# Editing a nanobody against muconolactone delta-isomerase

Our starting design was a nanobody of 116 residues, modelled against a helix-and-loop surface of muconolactone delta-isomerase from Granulicella pectinivorans. Every structure and outcome here was computed, so the effects on binding are informed guesses rather than measurements.

Target sequence: MKRLLLVLLSFAFLSAGLHAQGPVKTTRILAILTIKPGVQRSEFAKLMPDEVKATVRLYLEGKISEWYARGDGKGVVFLMDCATVDEAKALTAELPLDKAGYAEFTFMPLGPLTPLHWLLGDAPGQAAAK

Starting nanobody: EVQLVESGGGQVETGGSLRLSCQASGSTFSIKSMAWFRQRPGKEREFVATIYRRSGSTTYGSSVKGRFTISRDNAKSTVYLQMNSLKPEDTAVYYCRARRSGDVSWGQGTQVTVSS

Residues are numbered sequentially along each chain, without an antibody numbering scheme.

The binder's CDR2 lay across the target's Glu61, Gly62, Lys63 and Asp81. Its framework residues Phe37 and Phe47 rested against the target helix carrying Glu87, while CDR3 reached the target's Lys25, Thr27 and Asp81 to Ala83. The binder's Lys32 and Arg99 both sat near a like charge, the target's Arg28.

A script chose the edits, all in the binder, and each candidate was compared with its parent, the best design up to then.

## Arg54 to Glu and Arg100 to Asn

With Arg54 to Glu in CDR2 and Arg100 to Asn in CDR3, the candidate looked like a better binder than its parent in the prediction. Position 54 had no steady contact before or after, and position 100 only grazed the target's Thr27, so direct contacts explained little. The binder's Lys32 did cease to crowd the target's Arg28, and shedding positive charge may have helped. Both edits were carried forward.

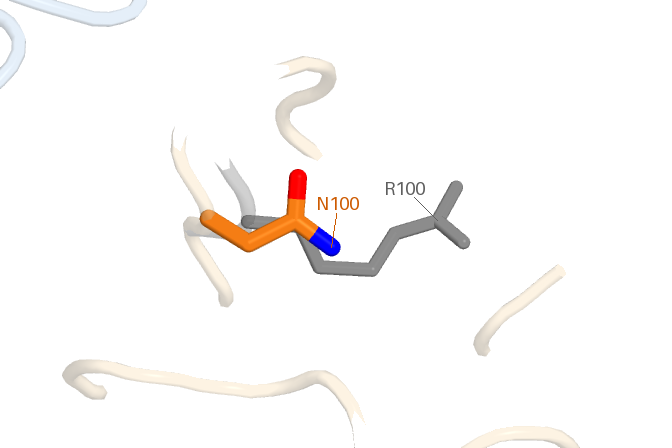
Arg100 to Asn, with the old side chain gray and the new one orange; target residues, blue in these close-ups, are too distant to be drawn here. Each close-up shows one of several predicted models, with close polar atoms joined by dashes; some don't hold up in repeat predictions, and the text doesn't count them.

## Arg97 to Tyr and Asn100 to Leu

Arg97 to Tyr with Asn100 to Leu, both in CDR3, was predicted to disfavor complex formation. Arg97 had formed a salt bridge with the target's Glu87, whereas tyrosine packed on the target's Ala83 and probably made a poor substitute for that charge pair. Leu100 still just brushed the target, and the binder's Arg99 and Ser101 lost their hydrogen bonds to the target's Thr27. The parent stayed.

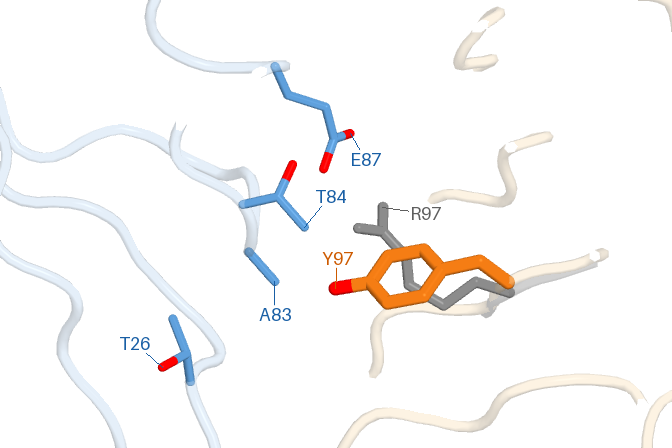
Arg97 to Tyr, with the target's Thr26, Ala83, Thr84 and Glu87.

## Ser101 to Asp and Gly102 to Asp

So, Ser101 to Asp and Gly102 to Asp in CDR3, versus the parent: the candidate was predicted to bind tighter. Asp101 kept its backbone hydrogen bond to the target's Thr27 and added packing and a salt bridge with the target's Arg28. Position 102 remained at the fringe of the target's Thr27 and Pro112.

Acidic side chains plausibly suited this basic patch, even though Asp101 came near the target's Asp81 and the binder's Arg99 lost its hydrogen bond to that residue's backbone. Both edits entered the new parent.

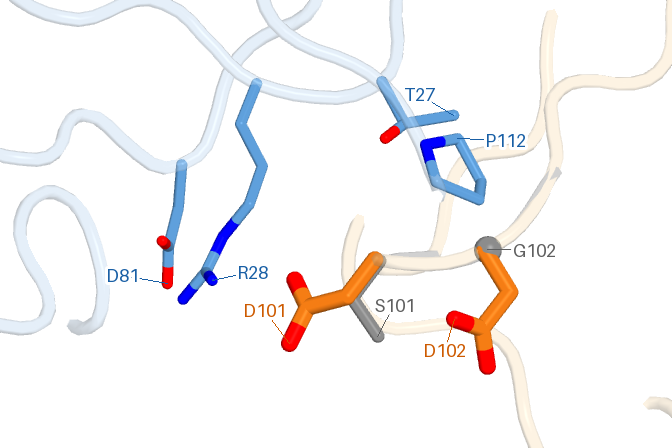
Ser101 to Asp and Gly102 to Asp, with the target's Thr27, Arg28, Asp81 and Pro112.

## Thr50 to His and Ser57 to Ala

The candidate with Thr50 to His and Ser57 to Ala, both in CDR2, looked like a far worse binder in the model, which could not place it reliably. Thr50 had hydrogen-bonded to the target's Glu87, and Ser57 to the target's Glu61 and Lys63. Both hydroxyls were gone, and histidine may have been too bulky. Neither edit was kept.

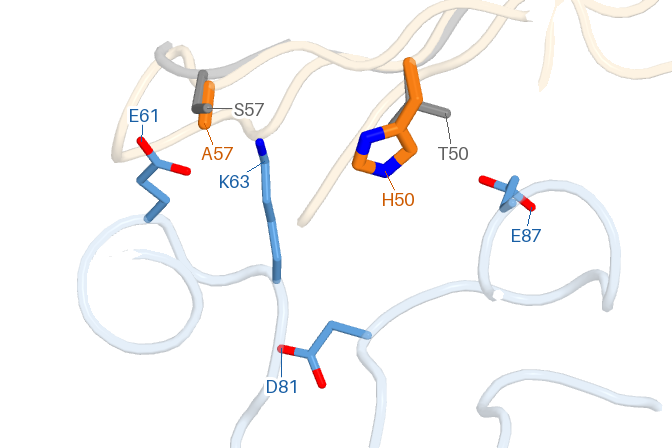
Ser57 to Ala and Thr50 to His, laid onto the parent's pose, with the target's Glu61, Lys63, Asp81 and Glu87.

## Ser57 to Tyr and Thr59 to Ile

Ser57 to Tyr with Thr59 to Ile was predicted to disfavor complex formation strongly. Tyr57 packed on the target's Glu61 and Lys63 without serine's hydrogen bonds. Position 59 kept the target's Leu91 but exchanged its Ala90 for Glu87. The binder's Ser55 also lost hold of the target's Glu61, suggesting that the added bulk displaced CDR2. The parent stood.

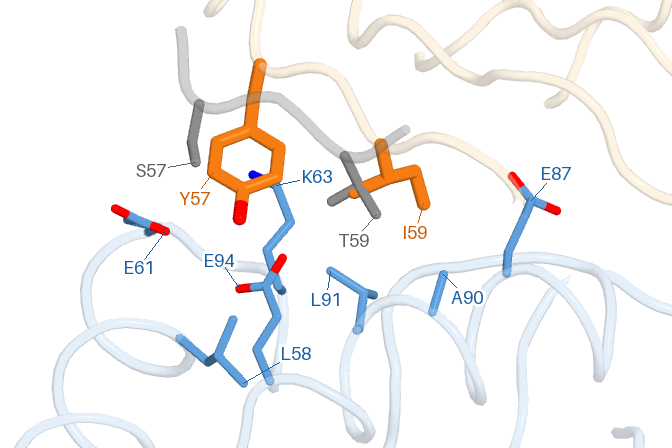
Ser57 to Tyr and Thr59 to Ile, with target residues including Glu61, Lys63, Glu87, Ala90 and Leu91.

## Tyr52 to Arg and Ser57 to Tyr

Now, Tyr52 to Arg and Ser57 to Tyr against the parent: predicted binding was far weaker, with no trustworthy pose. In CDR2, Tyr52 had packed on the target's Gly62, Lys63 and Asp81 and hydrogen-bonded to the Asp81 backbone. A flexible arginine may have been unable to replace that ring, though the enlarged position 57 was also suspect. Both were dropped.

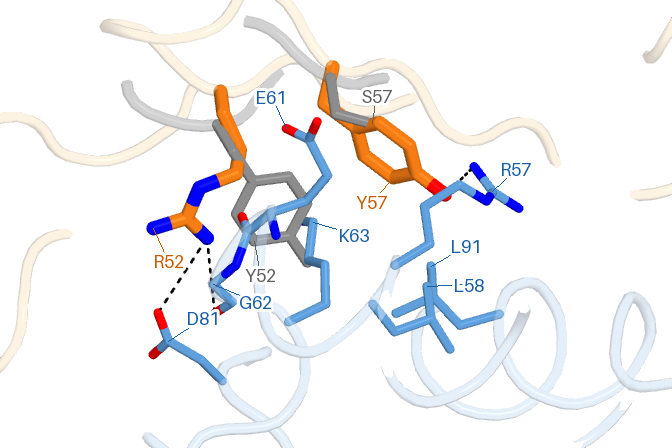
Tyr52 to Arg and Ser57 to Tyr, with target residues including Glu61, Gly62, Lys63 and Asp81.

## Arg99 to Asn and Asp103 to Gly

Arg99 to Asn with Asp103 to Gly gave what looked, by computation, like a much worse binder. Asn99 kept the hydrogen bond to the target's Thr27 backbone but lost arginine's packing on the target's Asp81, Cys82 and Ala83. Gly103 gave up the salt bridge with the target's Lys25. The shorter residues probably left CDR3 poorly anchored, and the parent remained.

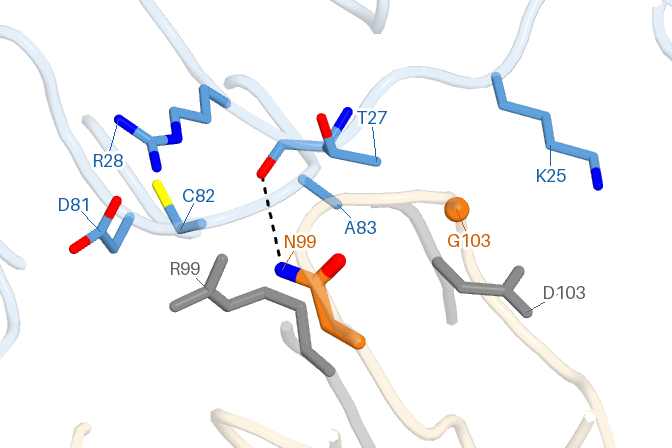
Arg99 to Asn and Asp103 to Gly, with the target's Lys25, Thr27, Arg28 and Asp81 to Ala83.

## Arg97 to Tyr and Asn100 to Leu, on the current parent

Arg97 to Tyr and Asn100 to Leu, now alongside the added CDR3 aspartates, were expected to disfavor complex formation. Position 97 again traded its salt bridge with the target's Glu87 for packing on the target's Ala83, while Leu100 only skimmed the target's Thr27 and Arg28. The binder's Ser57 lost its hydrogen bonds too. The repeat strengthened the case for the salt bridge without isolating it, and neither edit was kept.

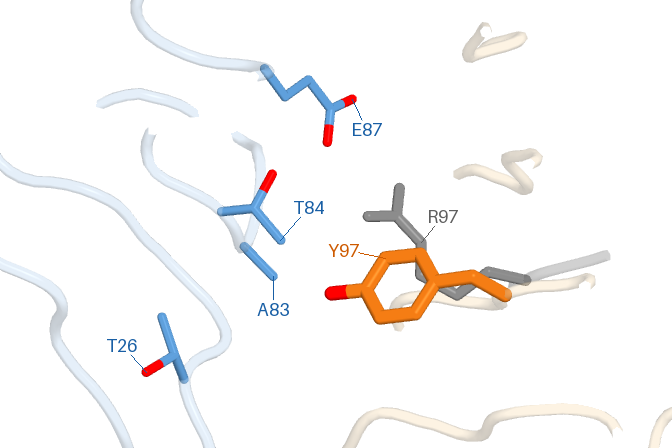
Arg97 to Tyr, with the target's Thr26, Ala83, Thr84 and Glu87.

## Ser55 to Asn and Thr58 to Tyr

So, Ser55 to Asn and Thr58 to Tyr in CDR2, versus the parent: modelled binding was weaker. Asn55 kept serine's contacts with the target's Glu61 and added a hydrogen bond to the target's Leu60 backbone. Position 58 held the target's Lys63 through its own backbone, as before. Between them, the binder's Ser57 lost its hydrogen bonds, perhaps reflecting a shifted loop. The parent stayed.

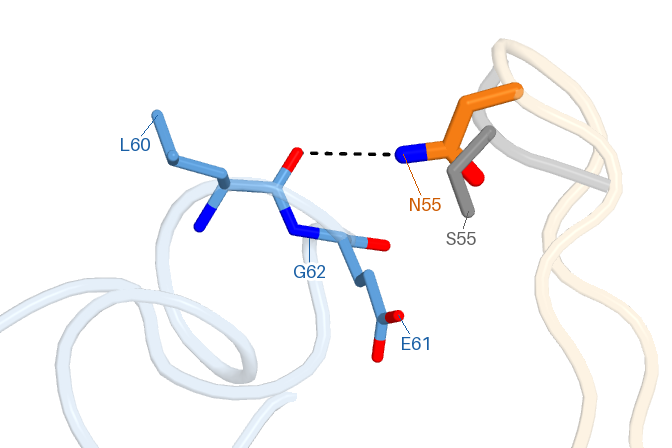
Ser55 to Asn, with the target's Leu60, Glu61 and Gly62.

## Tyr52 to Lys and Thr59 to Gln

The Tyr52 to Lys, Thr59 to Gln candidate looked like a far worse binder in the prediction, and its placement was uncertain. It removed both the ring lying on the target's Gly62 and Lys63 and the compact threonine against the target's Ala90 and Leu91. Long polar chains presumably fitted these spots less well. It was set aside.

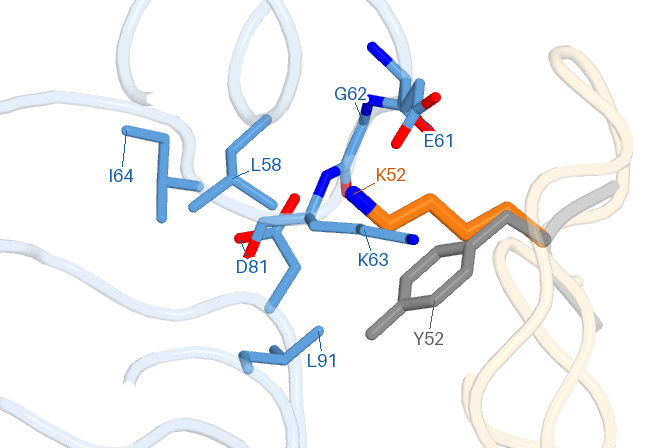
Tyr52 to Lys, laid onto the parent's pose, with target residues including Gly62, Lys63 and Asp81.

## Tyr52 to Lys and Ser55 to Val

Tyr52 to Lys with Ser55 to Val was computed to disfavor complex formation heavily. Lys52 formed a salt bridge with the target's Asp81 and hydrogen bonds to the target backbone at Gly62 and Asp81, but packed only on the target's Lys63. Val55 touched the target's Glu61 without serine's hydrogen bond, and the binder's Thr50 let go of the target's Glu87. The new polar contacts apparently could not offset these losses, and the parent stood.

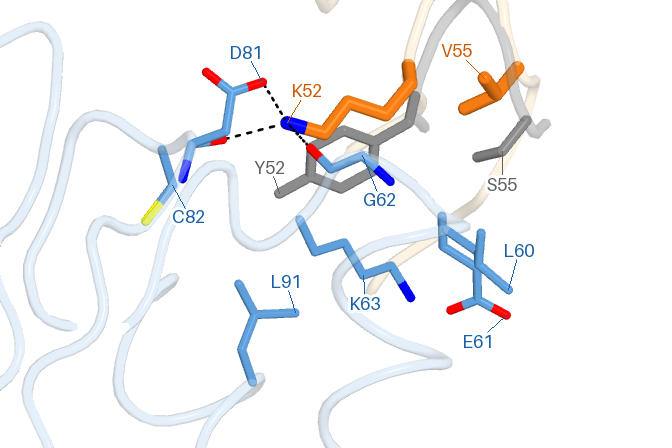
Tyr52 to Lys and Ser55 to Val, with target residues including Glu61, Gly62, Lys63 and Asp81.

## Ser57 to Ala and Asp101 to Ser

Then Ser57 to Ala and Asp101 to Ser, against the parent: the two designs were predicted to bind about equally. Ala57 still packed on the target's Glu61, without hydrogen bonds. Ser101 kept the backbone bond to the target's Thr27, shedding both the salt bridge with its Arg28 and the repulsion from its Asp81. The binder's Arg99 regained its bond to that aspartate's backbone.

Unless the edits offset each other, neither Ser57's hydroxyl nor Asp101's charge was essential, which cast suspicion on His50 in the earlier Ala57 candidate. The parent was retained.

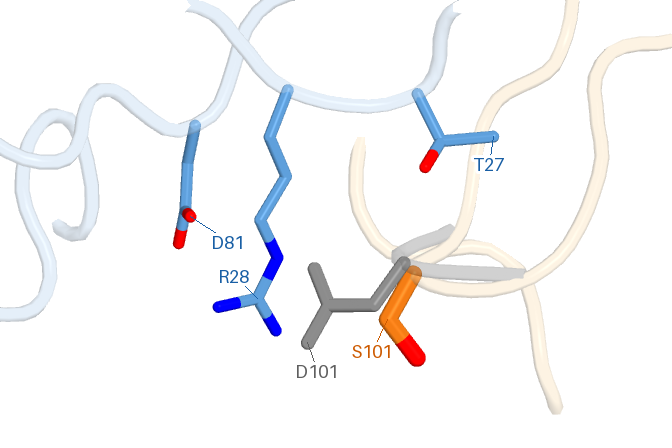
Asp101 to Ser, with the target's Thr27, Arg28 and Asp81.

## Ser55 to Asp and Asp101 to Met

With Ser55 to Asp and Asp101 to Met, the candidate looked like a much worse binder, and the model found no dependable pose. Ser55 had bonded to the backbone of the target's Glu61, where aspartate might be repelled by the acidic side chain. Methionine replaced the partner of the target's Arg28 with a long nonpolar chain. Neither edit was kept.

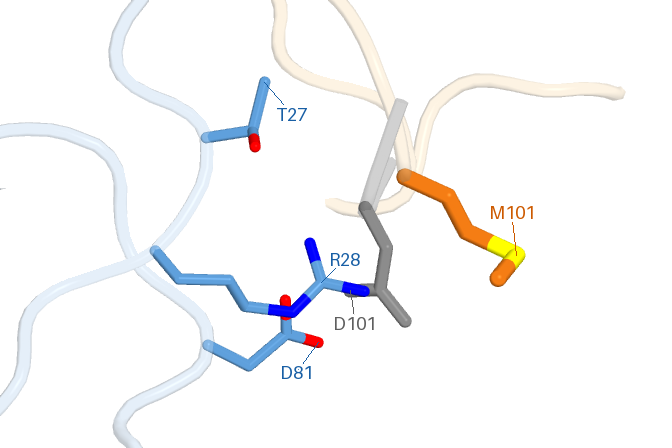
Asp101 to Met, with the target's Thr27, Arg28 and Asp81.

## Ser57 to Asn and Asp101 to Arg

Ser57 to Asn with Asp101 to Arg was predicted to work strongly against complex formation. Asn57 bonded to the backbone of the target's Glu61 but lost the target's Lys63, and the binder's Ser55 came away from Glu61. Arg101 kept only the backbone bond to the target's Thr27. Extra bulk in CDR2, or positive charge facing the target's Arg28, could have been responsible. The parent remained.

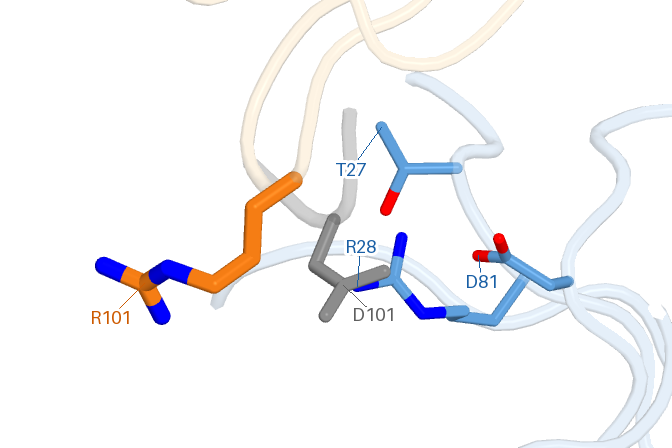
Asp101 to Arg, with the target's Thr27, Arg28 and Asp81.

## Tyr52 to Ile and Thr59 to Ser

So, Tyr52 to Ile and Thr59 to Ser, versus the parent: computed binding was far weaker. Of tyrosine's target partners, Ile52 reached only Lys63. Ser59 hydrogen-bonded to that lysine but left the target's Ala90 and Leu91, and the binder's Thr50 lost the target's Glu87. The smaller side chains probably left the interface underpacked, and both were dropped.

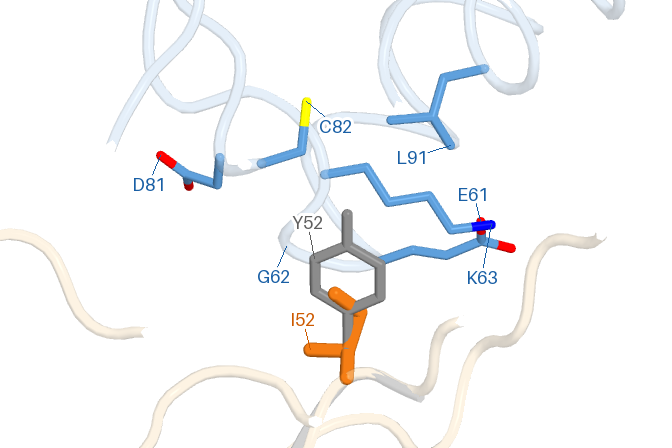
Tyr52 to Ile, with target residues including Gly62, Lys63 and Asp81.

## Ser57 to Met and Asn100 to Arg

The Ser57 to Met, Asn100 to Arg candidate looked like a far worse binder in the model and could not be docked with confidence. Methionine may have overfilled serine's place beside the target's Glu61 and Lys63. Arg100, where asparagine had just grazed the target's Thr27, restored positive charge to CDR3, which may also have hurt. The parent stayed.

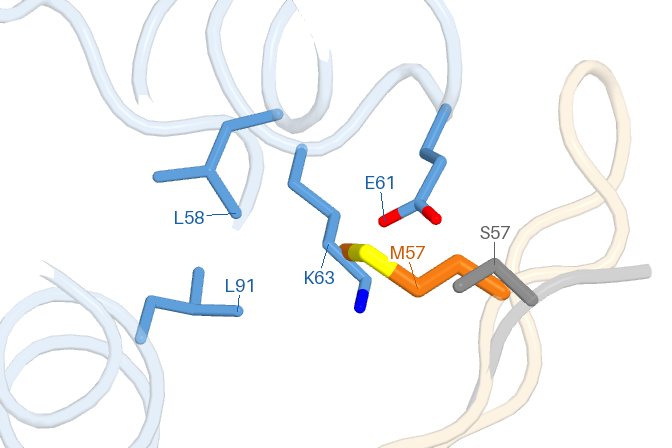
Ser57 to Met, laid onto the parent's pose, with the target's Leu58, Glu61, Lys63 and Leu91.

## Tyr52 to Glu and Ser57 to Gly

Tyr52 to Glu with Ser57 to Gly was expected to disfavor complex formation severely, and no reliable pose emerged. Glutamate replaced the ring with a negative charge where the target's Asp81 could repel it. Glycine removed the side chain beside the target's Glu61 and may have loosened the loop. Neither edit was kept.

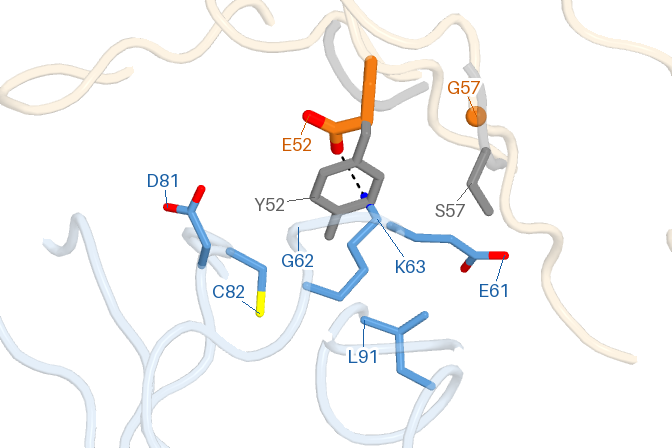
Tyr52 to Glu and Ser57 to Gly, with target residues including Glu61, Gly62, Lys63 and Asp81.

## Ser57 to Pro and Thr58 to Ser

And Ser57 to Pro with Thr58 to Ser, against the parent: predicted binding was much weaker, with the pose unresolved. Proline removed the hydroxyl that had met the target's Glu61 and Lys63. Because it also restricts the backbone, it may have distorted the stretch where the binder's Thr58 had bonded to that lysine. The parent stood.

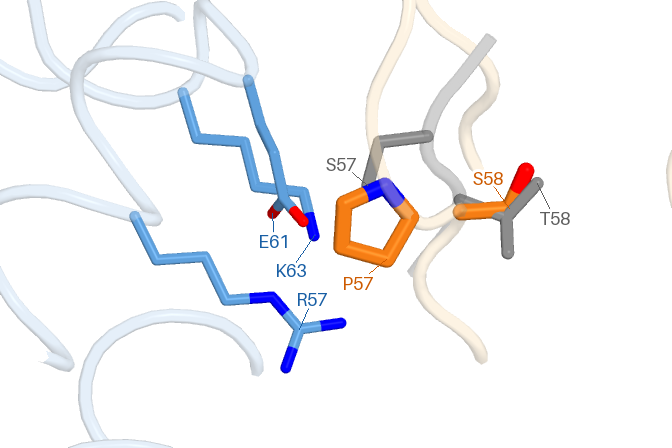
Ser57 to Pro and Thr58 to Ser, laid onto the parent's pose, with the target's Arg57, Glu61 and Lys63.

## The final design and what this target wants

The best design carried Arg54 to Glu, Arg100 to Asn, Ser101 to Asp and Gly102 to Asp. It was predicted to bind far better than the start, with a confidently modelled interface.

Final nanobody: EVQLVESGGGQVETGGSLRLSCQASGSTFSIKSMAWFRQRPGKEREFVATIYRESGSTTYGSSVKGRFTISRDNAKSTVYLQMNSLKPEDTAVYYCRARNDDDVSWGQGTQVTVSS

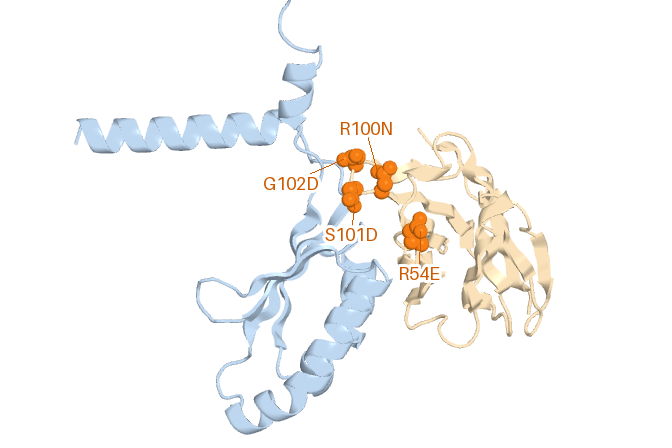
The whole final complex, with the target pale blue, the binder pale orange and the side chains that differ from the start as orange spheres.

Because edits came in pairs, advice on single positions is inference. In CDR2, the predictions favored tyrosine at 52 against the target's Gly62, Lys63 and Asp81, with compact neighbors: Thr50 for the target's Glu87, Ser55 and a serine or alanine at 57 for its Glu61, and Thr59 for its Ala90 and Leu91. The framework's Phe37 and Phe47 packed around the target's Glu87 but were never varied.

In CDR3, the predictions favored charges placed to suit the target: Arg97 for its Glu87, Arg99 lying along its Asp81 to Ala83, and Asp103 for its Lys25. Facing the target's Arg28, position 101 accepted aspartate or serine, and the binder fared better with less positive charge overall.

They argued against replacing Tyr52, putting bulk, glycine or proline at 57, placing long or positive side chains at 101, and giving up the salt bridges at 97 and 103.